# Nanobody recognition of a Sphingobium acetyltransferase

The target is a GCN5-related N-acetyl-transferase family protein from Sphingobium.

Target sequence: MDELQNVRDNEGEGRYELEGEGGTAIATYDRRDGALVFTHTQVPKALEGQGIASRLIAGALADVREKGLKVVPLCGFVAGYLDRHPEDQDLLALDAPG

Starting nanobody, numbered sequentially rather than by an antibody scheme: EVQLQASGGGLVQAGGSLRLSCAASGRTDGIMLSAWFRQAPGKEREFVTAIFKSGRPSSYTDSVKGRFTISRDNAKNTVYLEMNSLKPEDTAVYYCATLALLRGGSGSYGPGKEYWGQGTQVTVSS

Backbone model:
């Protein structure tokens, strides 16, 4: 079914979340004007090897696109995902210094 | 600590070509993305294009599509911007930047950091 509906934006904590059996995978971000800076991705050990991180990031990027935002991938999972998924690379942002 | 040195700018006539280089030094093993930006006089800095560690280019800003090509040489830790069919509106200071991941303990990657080089001037005369 629609796995993207299971990925939620926890704005109060500054992170996207995807629940699985045995824990919740999270992708933490800081806000910039018009962009989300992804700084850390965390997957519970019980969920490793199930593609949860990729599903989390796919859902997060879909949400970012819907909100008209861009992404700064300062996290290895997000950067690697964008490298492997050219269809999402239009979301990439590097803002000016400062 | 990544240091970036941009070079290759200069004065060229419209229709001409230039190749910009961005050489990275220091702790370069964490670089995941390198990008080119440009800033024309009186305008805000704009994104031009980027290249991932894999060598895959990102999208290009619309005004340069089909004329500019980004590439990288991992052995030299250098990124290139090949600029062809240059127009006066390409006149700008070109900056290179990287996103580098800081290595955490146990092989995890923590937050990254943006590094910026000095600019190199490109002037395209009519």

Every structure here, and every verdict on whether a mutation strengthens, weakens or maintains binding, comes from computation rather than measurement.

## The binder's CDR2 and CDR3 loops

Trial 1 makes S54A+P57I in CDR2, and the variant ranks worse than the starting design, which remains the incumbent. The pair removes a hydroxyl group and frees the backbone from a proline ring. Neither nanobody can be placed on the target with confidence, so contacts offer no explanation.

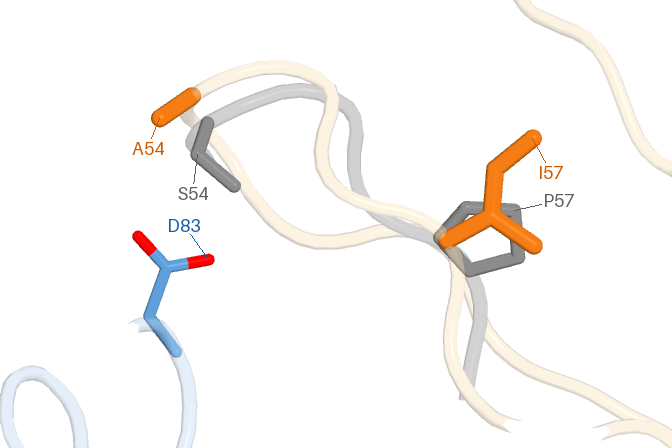
Binder mutations S54A+P57I near target D83, with old side chains in gray, new ones in orange and target residues in blue. Only one of the repeated predictions is pictured each time, with dashes for its possible hydrogen bonds; the text goes by what most predictions agree on, which may be fewer bonds.

In trial 2, F52Q+G110H lowers computed binding and is discarded. An aromatic ring in CDR2 becomes a polar amide, while a flexible glycine in CDR3 gains a bulky side chain. The pose is still uncertain, and the loss cannot be assigned to either mutation.

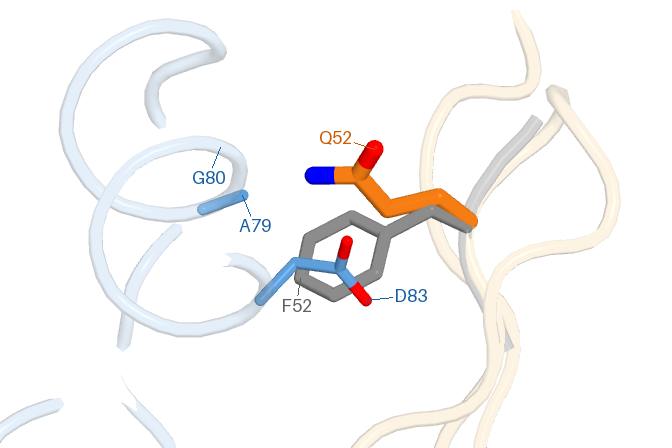
F52Q with target A79, G80 and D83, the old binder superposed on the new pose.

Trial 3 introduces G112A in CDR3. It ranks better and becomes the incumbent. Where there was no reliable pose, there is now a defined one, in which binder A112 rests against target L74 and the two residues form a hydrogen bond between their backbones. Alanine has fewer accessible conformations than glycine, so it may hold the loop in a shape suited to this pairing while adding a small hydrophobic surface.

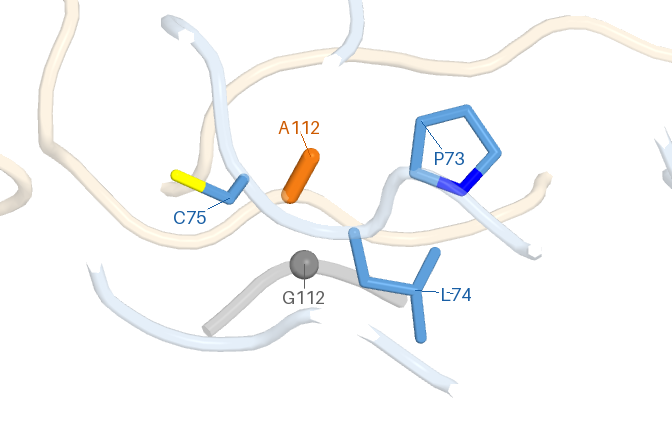
G112A beside target P73, L74 and C75.

## The target helix around G76 and D83

With G110S in trial 4, computed binding goes down, and the incumbent stays. Binder G110 makes a backbone hydrogen bond with the backbone of target G76, a helical residue. Serine could in principle make the same bond, yet the variant has no dependable pose. The loop may need a backbone conformation that favors glycine, or there may be no room for a side chain.

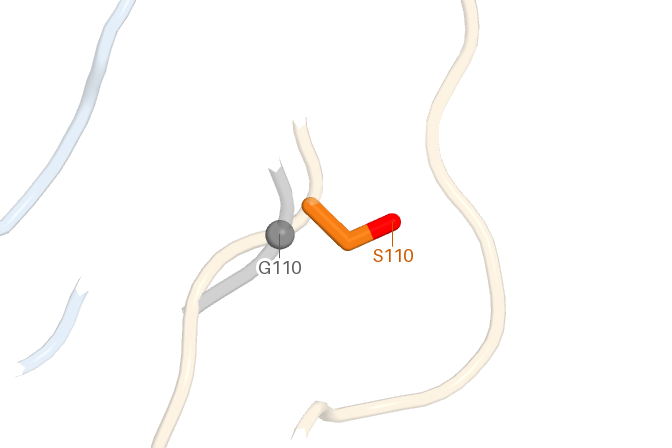
G110S, with no target residue near enough to be drawn.

Trial 5, K53I in CDR2, ranks about level with the incumbent and is not kept. The binder's lysine only grazes target D83, and isoleucine does likewise, while binder R56 gains a contact with target P86. Losing a positive charge beside an aspartate might be expected to hurt, but the lysine appears too loosely engaged to matter much.

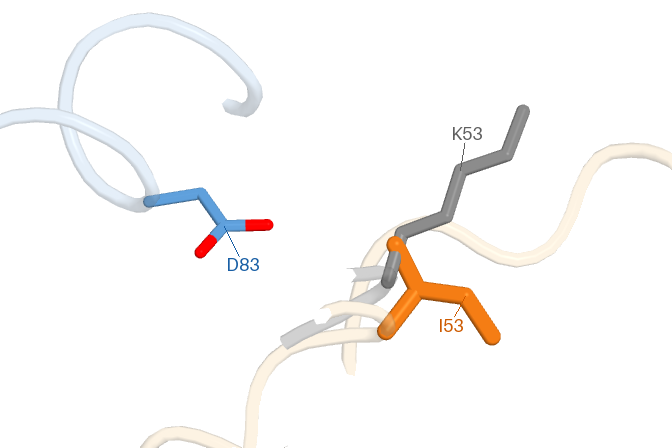
K53I next to target D83.

Trial 6 tests G110Y, which ranks worse and is dropped. The glycine's main-chain bond to target G76 gives way to an uncertain pose. Although target F77 is a nearby aromatic partner, a tyrosine ring apparently cannot exploit it.

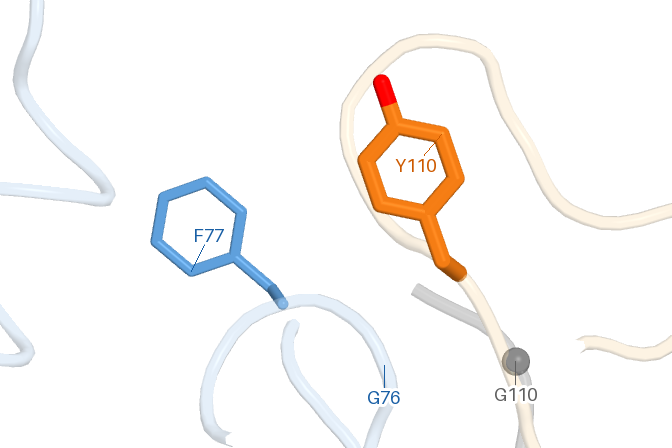
G110Y with target G76 and F77.

G110W follows in trial 7, and computed binding again falls below the incumbent's. With tryptophan in place of the glycine that bonds to target G76, the nanobody cannot be confidently positioned. Small and large replacements share this result, which suggests that the position depends on having no side chain at all.

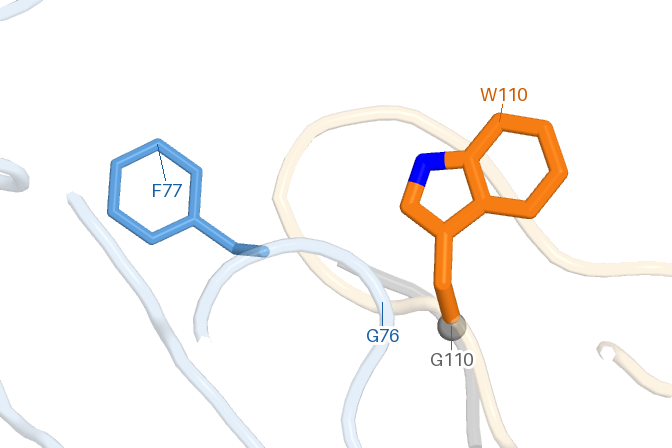
G110W with target G76 and F77.

In trial 8, the CDR3 mutation L101N ranks worse, so leucine is retained. Binder L101 merely brushes target G76, yet asparagine leaves the whole pose in doubt. So slight a contact does not account for the result.

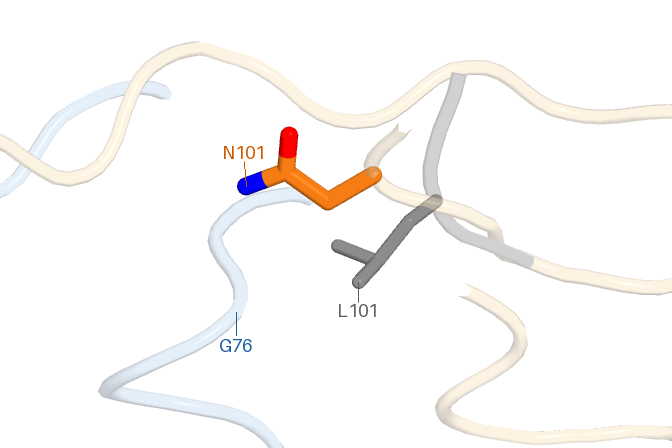
L101N near target G76.

## The target loop around L92 and L94

Trial 9 combines S58P+E114L. Computed binding goes up sharply, and this variant takes over as the incumbent. In CDR2, binder S58 lightly touches target Q89, whereas the proline has no persistent contact at this stage. In CDR3, glutamate and leucine at position 114 both lie against target L94. Leucine is the more natural partner for that hydrophobic residue, and proline may stiffen CDR2, but the trial does not separate their contributions.

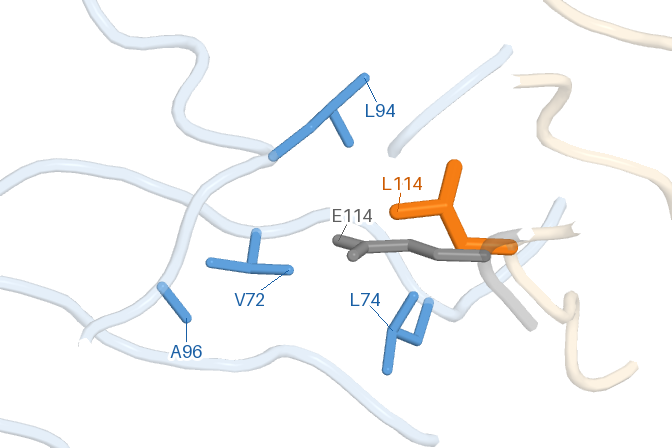
E114L among target V72, L74, L94 and A96.

A50D, in trial 10, ranks far worse and is set aside. Binder A50, in CDR2, has no lasting contact with the target, but with aspartate there the pose becomes unreliable. No lost contact at this position explains it. One possibility is that a carboxylate is costly to bury near target L92, or that it disturbs the nanobody's own packing.

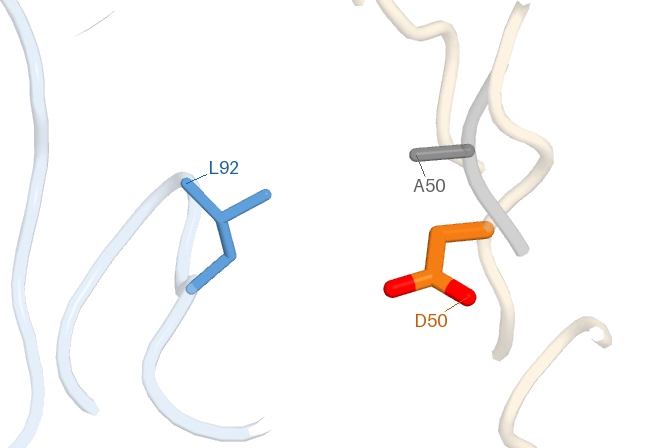
A50D near target L92.

Trial 11 makes L114K, and computed binding goes down, leaving the incumbent in place. Like the leucine, the binder's lysine lies against target L94, and it adds a hydrogen bond to that residue's backbone. An extra bond is therefore no guarantee of improvement. The cost of stripping water from a charged group in hydrophobic surroundings may outweigh it.

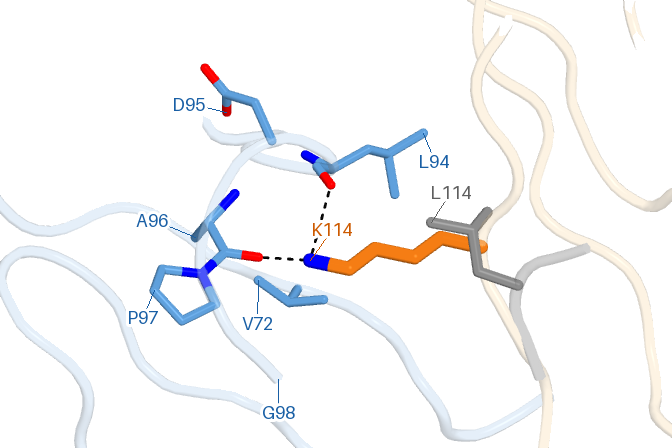
L114K with target V72 and the stretch from L94 to G98.

The pair G110L+L114M in trial 12 ranks far worse and is not carried forward. In the incumbent, binder G110 bonds to the backbone of target G76 and binder L114 meets target L94, but the variant has no trustworthy pose. The earlier single mutations at position 110 make G110L the likelier cause, although the effect of methionine alone is unknown.

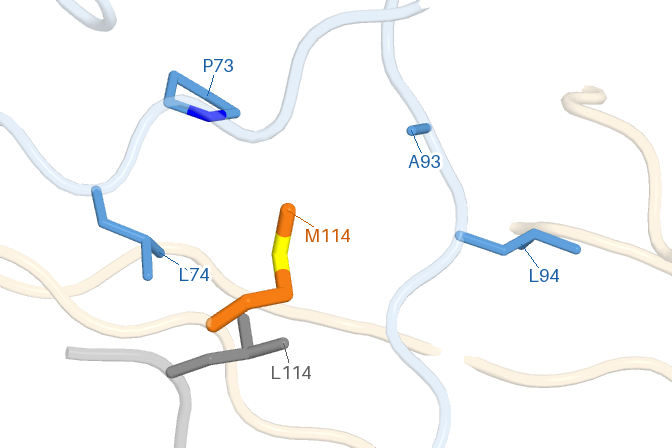
L114M with target P73, L74, A93 and L94.

## The CDR loops and the target surface from G76 to L94

Trial 13 brings D29S+P57I, which ranks far better and becomes the incumbent. Binder position 29, in CDR1, has no steady contact as either aspartate or serine. In CDR2, P57 has none either, and I57 only skims target Q89. These contacts explain little of so large a gain. Removing a negative charge may help against an acidic target, or the loops may settle differently, and neither mutation can take sole credit. P57I also belongs to the pair that ranks worse in trial 1, a reminder that such verdicts apply to a combination in a particular background.

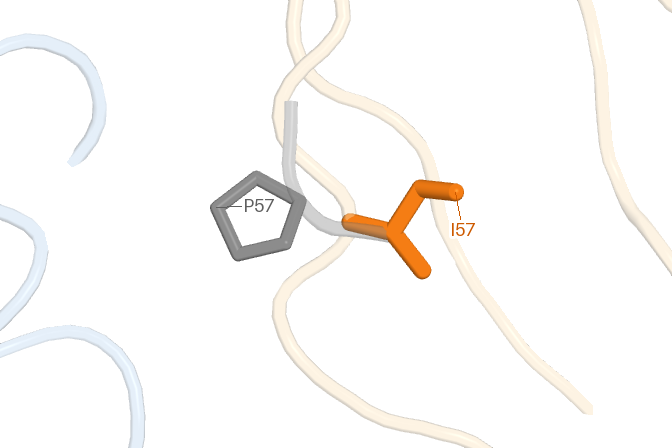
P57I, the old binder superposed on the new pose, with no target residue close enough to show.

M32L in trial 14 leaves computed binding essentially unchanged, and methionine stays. This CDR1 residue lies across target G76 and A79, while leucine reaches only A79. The small residues on this side of the helix seem to accept either hydrophobic side chain, and the contact with G76 appears dispensable.

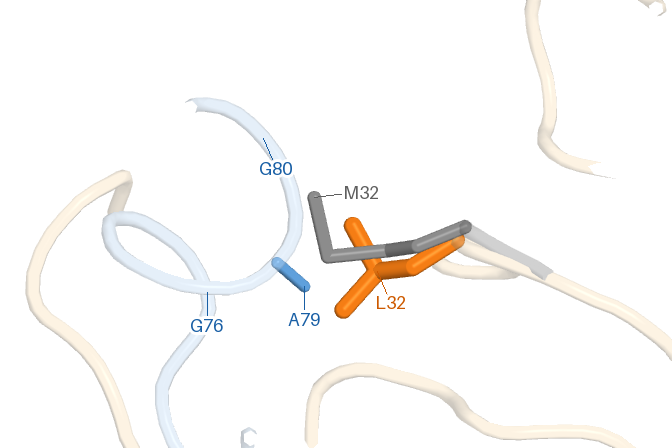
M32L against target G76, A79 and G80.

In trial 15, F52I+S108F sends computed binding steeply down, and the incumbent stands. Binder F52 nestles among target L82, D83, Q89 and L92. Binder S108, in CDR3, sits against target F77 and shares a backbone hydrogen bond with it. With both replaced, no pose can be assigned confidently. Isoleucine may fail to cover the surface that the flat ring spans, or phenylalanine may crowd target F77, and the trial cannot distinguish the two.

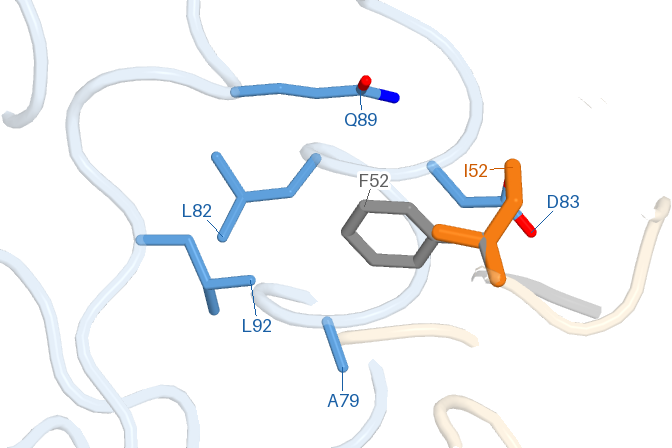
F52I with target A79, L82, D83, Q89 and L92, the variant superposed on the earlier design's pose.

Trial 16, F52S+L114Y, ranks far worse and is rejected. Of the phenylalanine's partners, binder S52 keeps only target D83. Binder L114, by now only lightly touching target L94 and D95, gives way to a tyrosine that leans on target V72 and P73.

The whole pose shifts as well. Binder L33 trades target L94 for Q89, binder F37 picks up target A93, and binder M32 loses target G76. The backbone hydrogen bond to target D83 passes from binder S54 to K53. Removing the ring at 52 plausibly loosens an anchor, though the larger residue at 114 could also displace the nanobody.

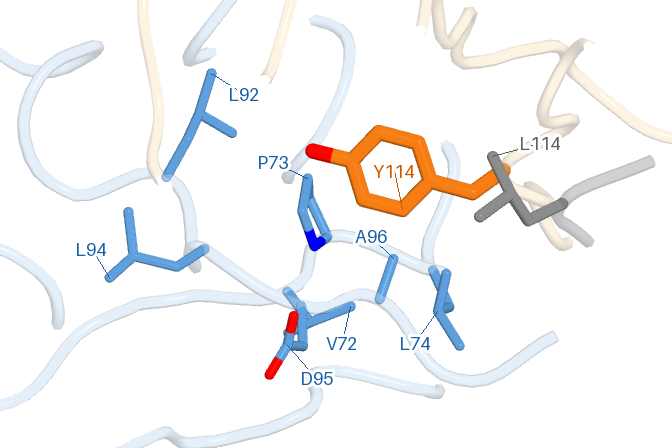
L114Y among target V72, P73, L74, L92, L94, D95 and A96.

With L101E in trial 17, the ranking holds roughly steady, and the mutation is not adopted. The binder leucine's faint contact with target G76 disappears, and glutamate forms no stable replacement. This tolerance argues against a strict need for a hydrophobic residue here. Why asparagine fares worse in trial 8, on an earlier incumbent, remains unexplained.

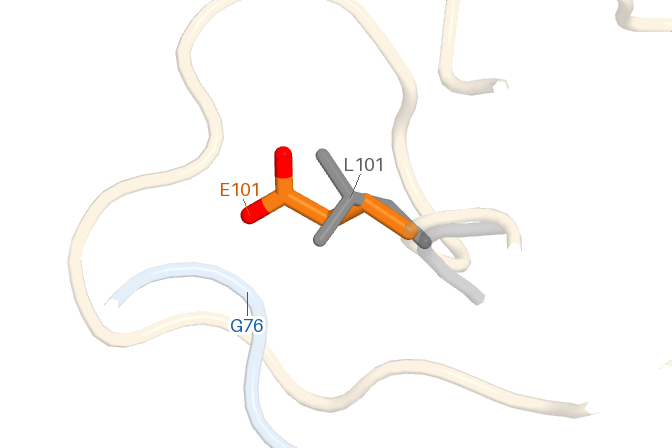
L101E near target G76.

## The interface as a whole

The best design is the incumbent from trial 13, carrying D29S+P57I+S58P+G112A+E114L. It ranks far better than the start and has a confidently predicted interface.

Final sequence: EVQLQASGGGLVQAGGSLRLSCAASGRTSGIMLSAWFRQAPGKEREFVTAIFKSGRIPSYTDSVKGRFTISRDNAKNTVYLEMNSLKPEDTAVYYCATLALLRGGSGSYGPAKLYWGQGTQVTVSS

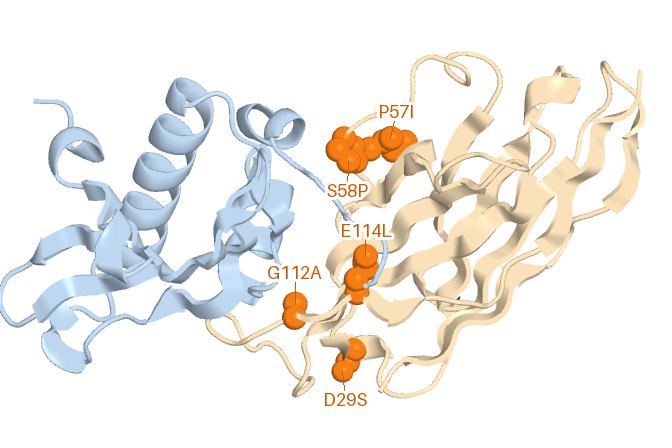
The final complex, with the target in pale blue, the binder in pale orange and side chains that differ from the start as orange spheres.

The predictions favor a CDR3 that recognizes the target through its backbone. Binder S108, Y109, G110 and A112 form main-chain hydrogen bonds with target F77, T41, G76 and L74, respectively. Glycine is preferred at 110 over every replacement tried, and alanine over glycine at 112, where it meets target L74 and C75. Binder Y109, never varied, spreads its ring across target T41, V43, A53 and F77.

In CDR2, the modelled interface uses the aromatic F52 against target L82, D83, Q89 and L92. Every variant lacking it ranks worse, though each carries a second mutation. Binder S54 and R56 supply hydrogen bonds to target D83, with R56 also touching target P86.

Elsewhere the predictions favor hydrophobic cover. Binder L33 and P58 meet target L92, while L33 and the framework residues F37 and F47 surround target L94. Binder L99 rests on target P73, and framework W116 on target P97. Methionine or leucine serves at binder position 32, facing target A79, and leucine is preferred to lysine at 114. Serine at 29 and isoleucine at 57 are supported as a pair.

The changes the predictions count against are a side chain at binder position 110, aspartate at 50, lysine at 114, asparagine at 101 and, less certainly, loss of the ring at 52.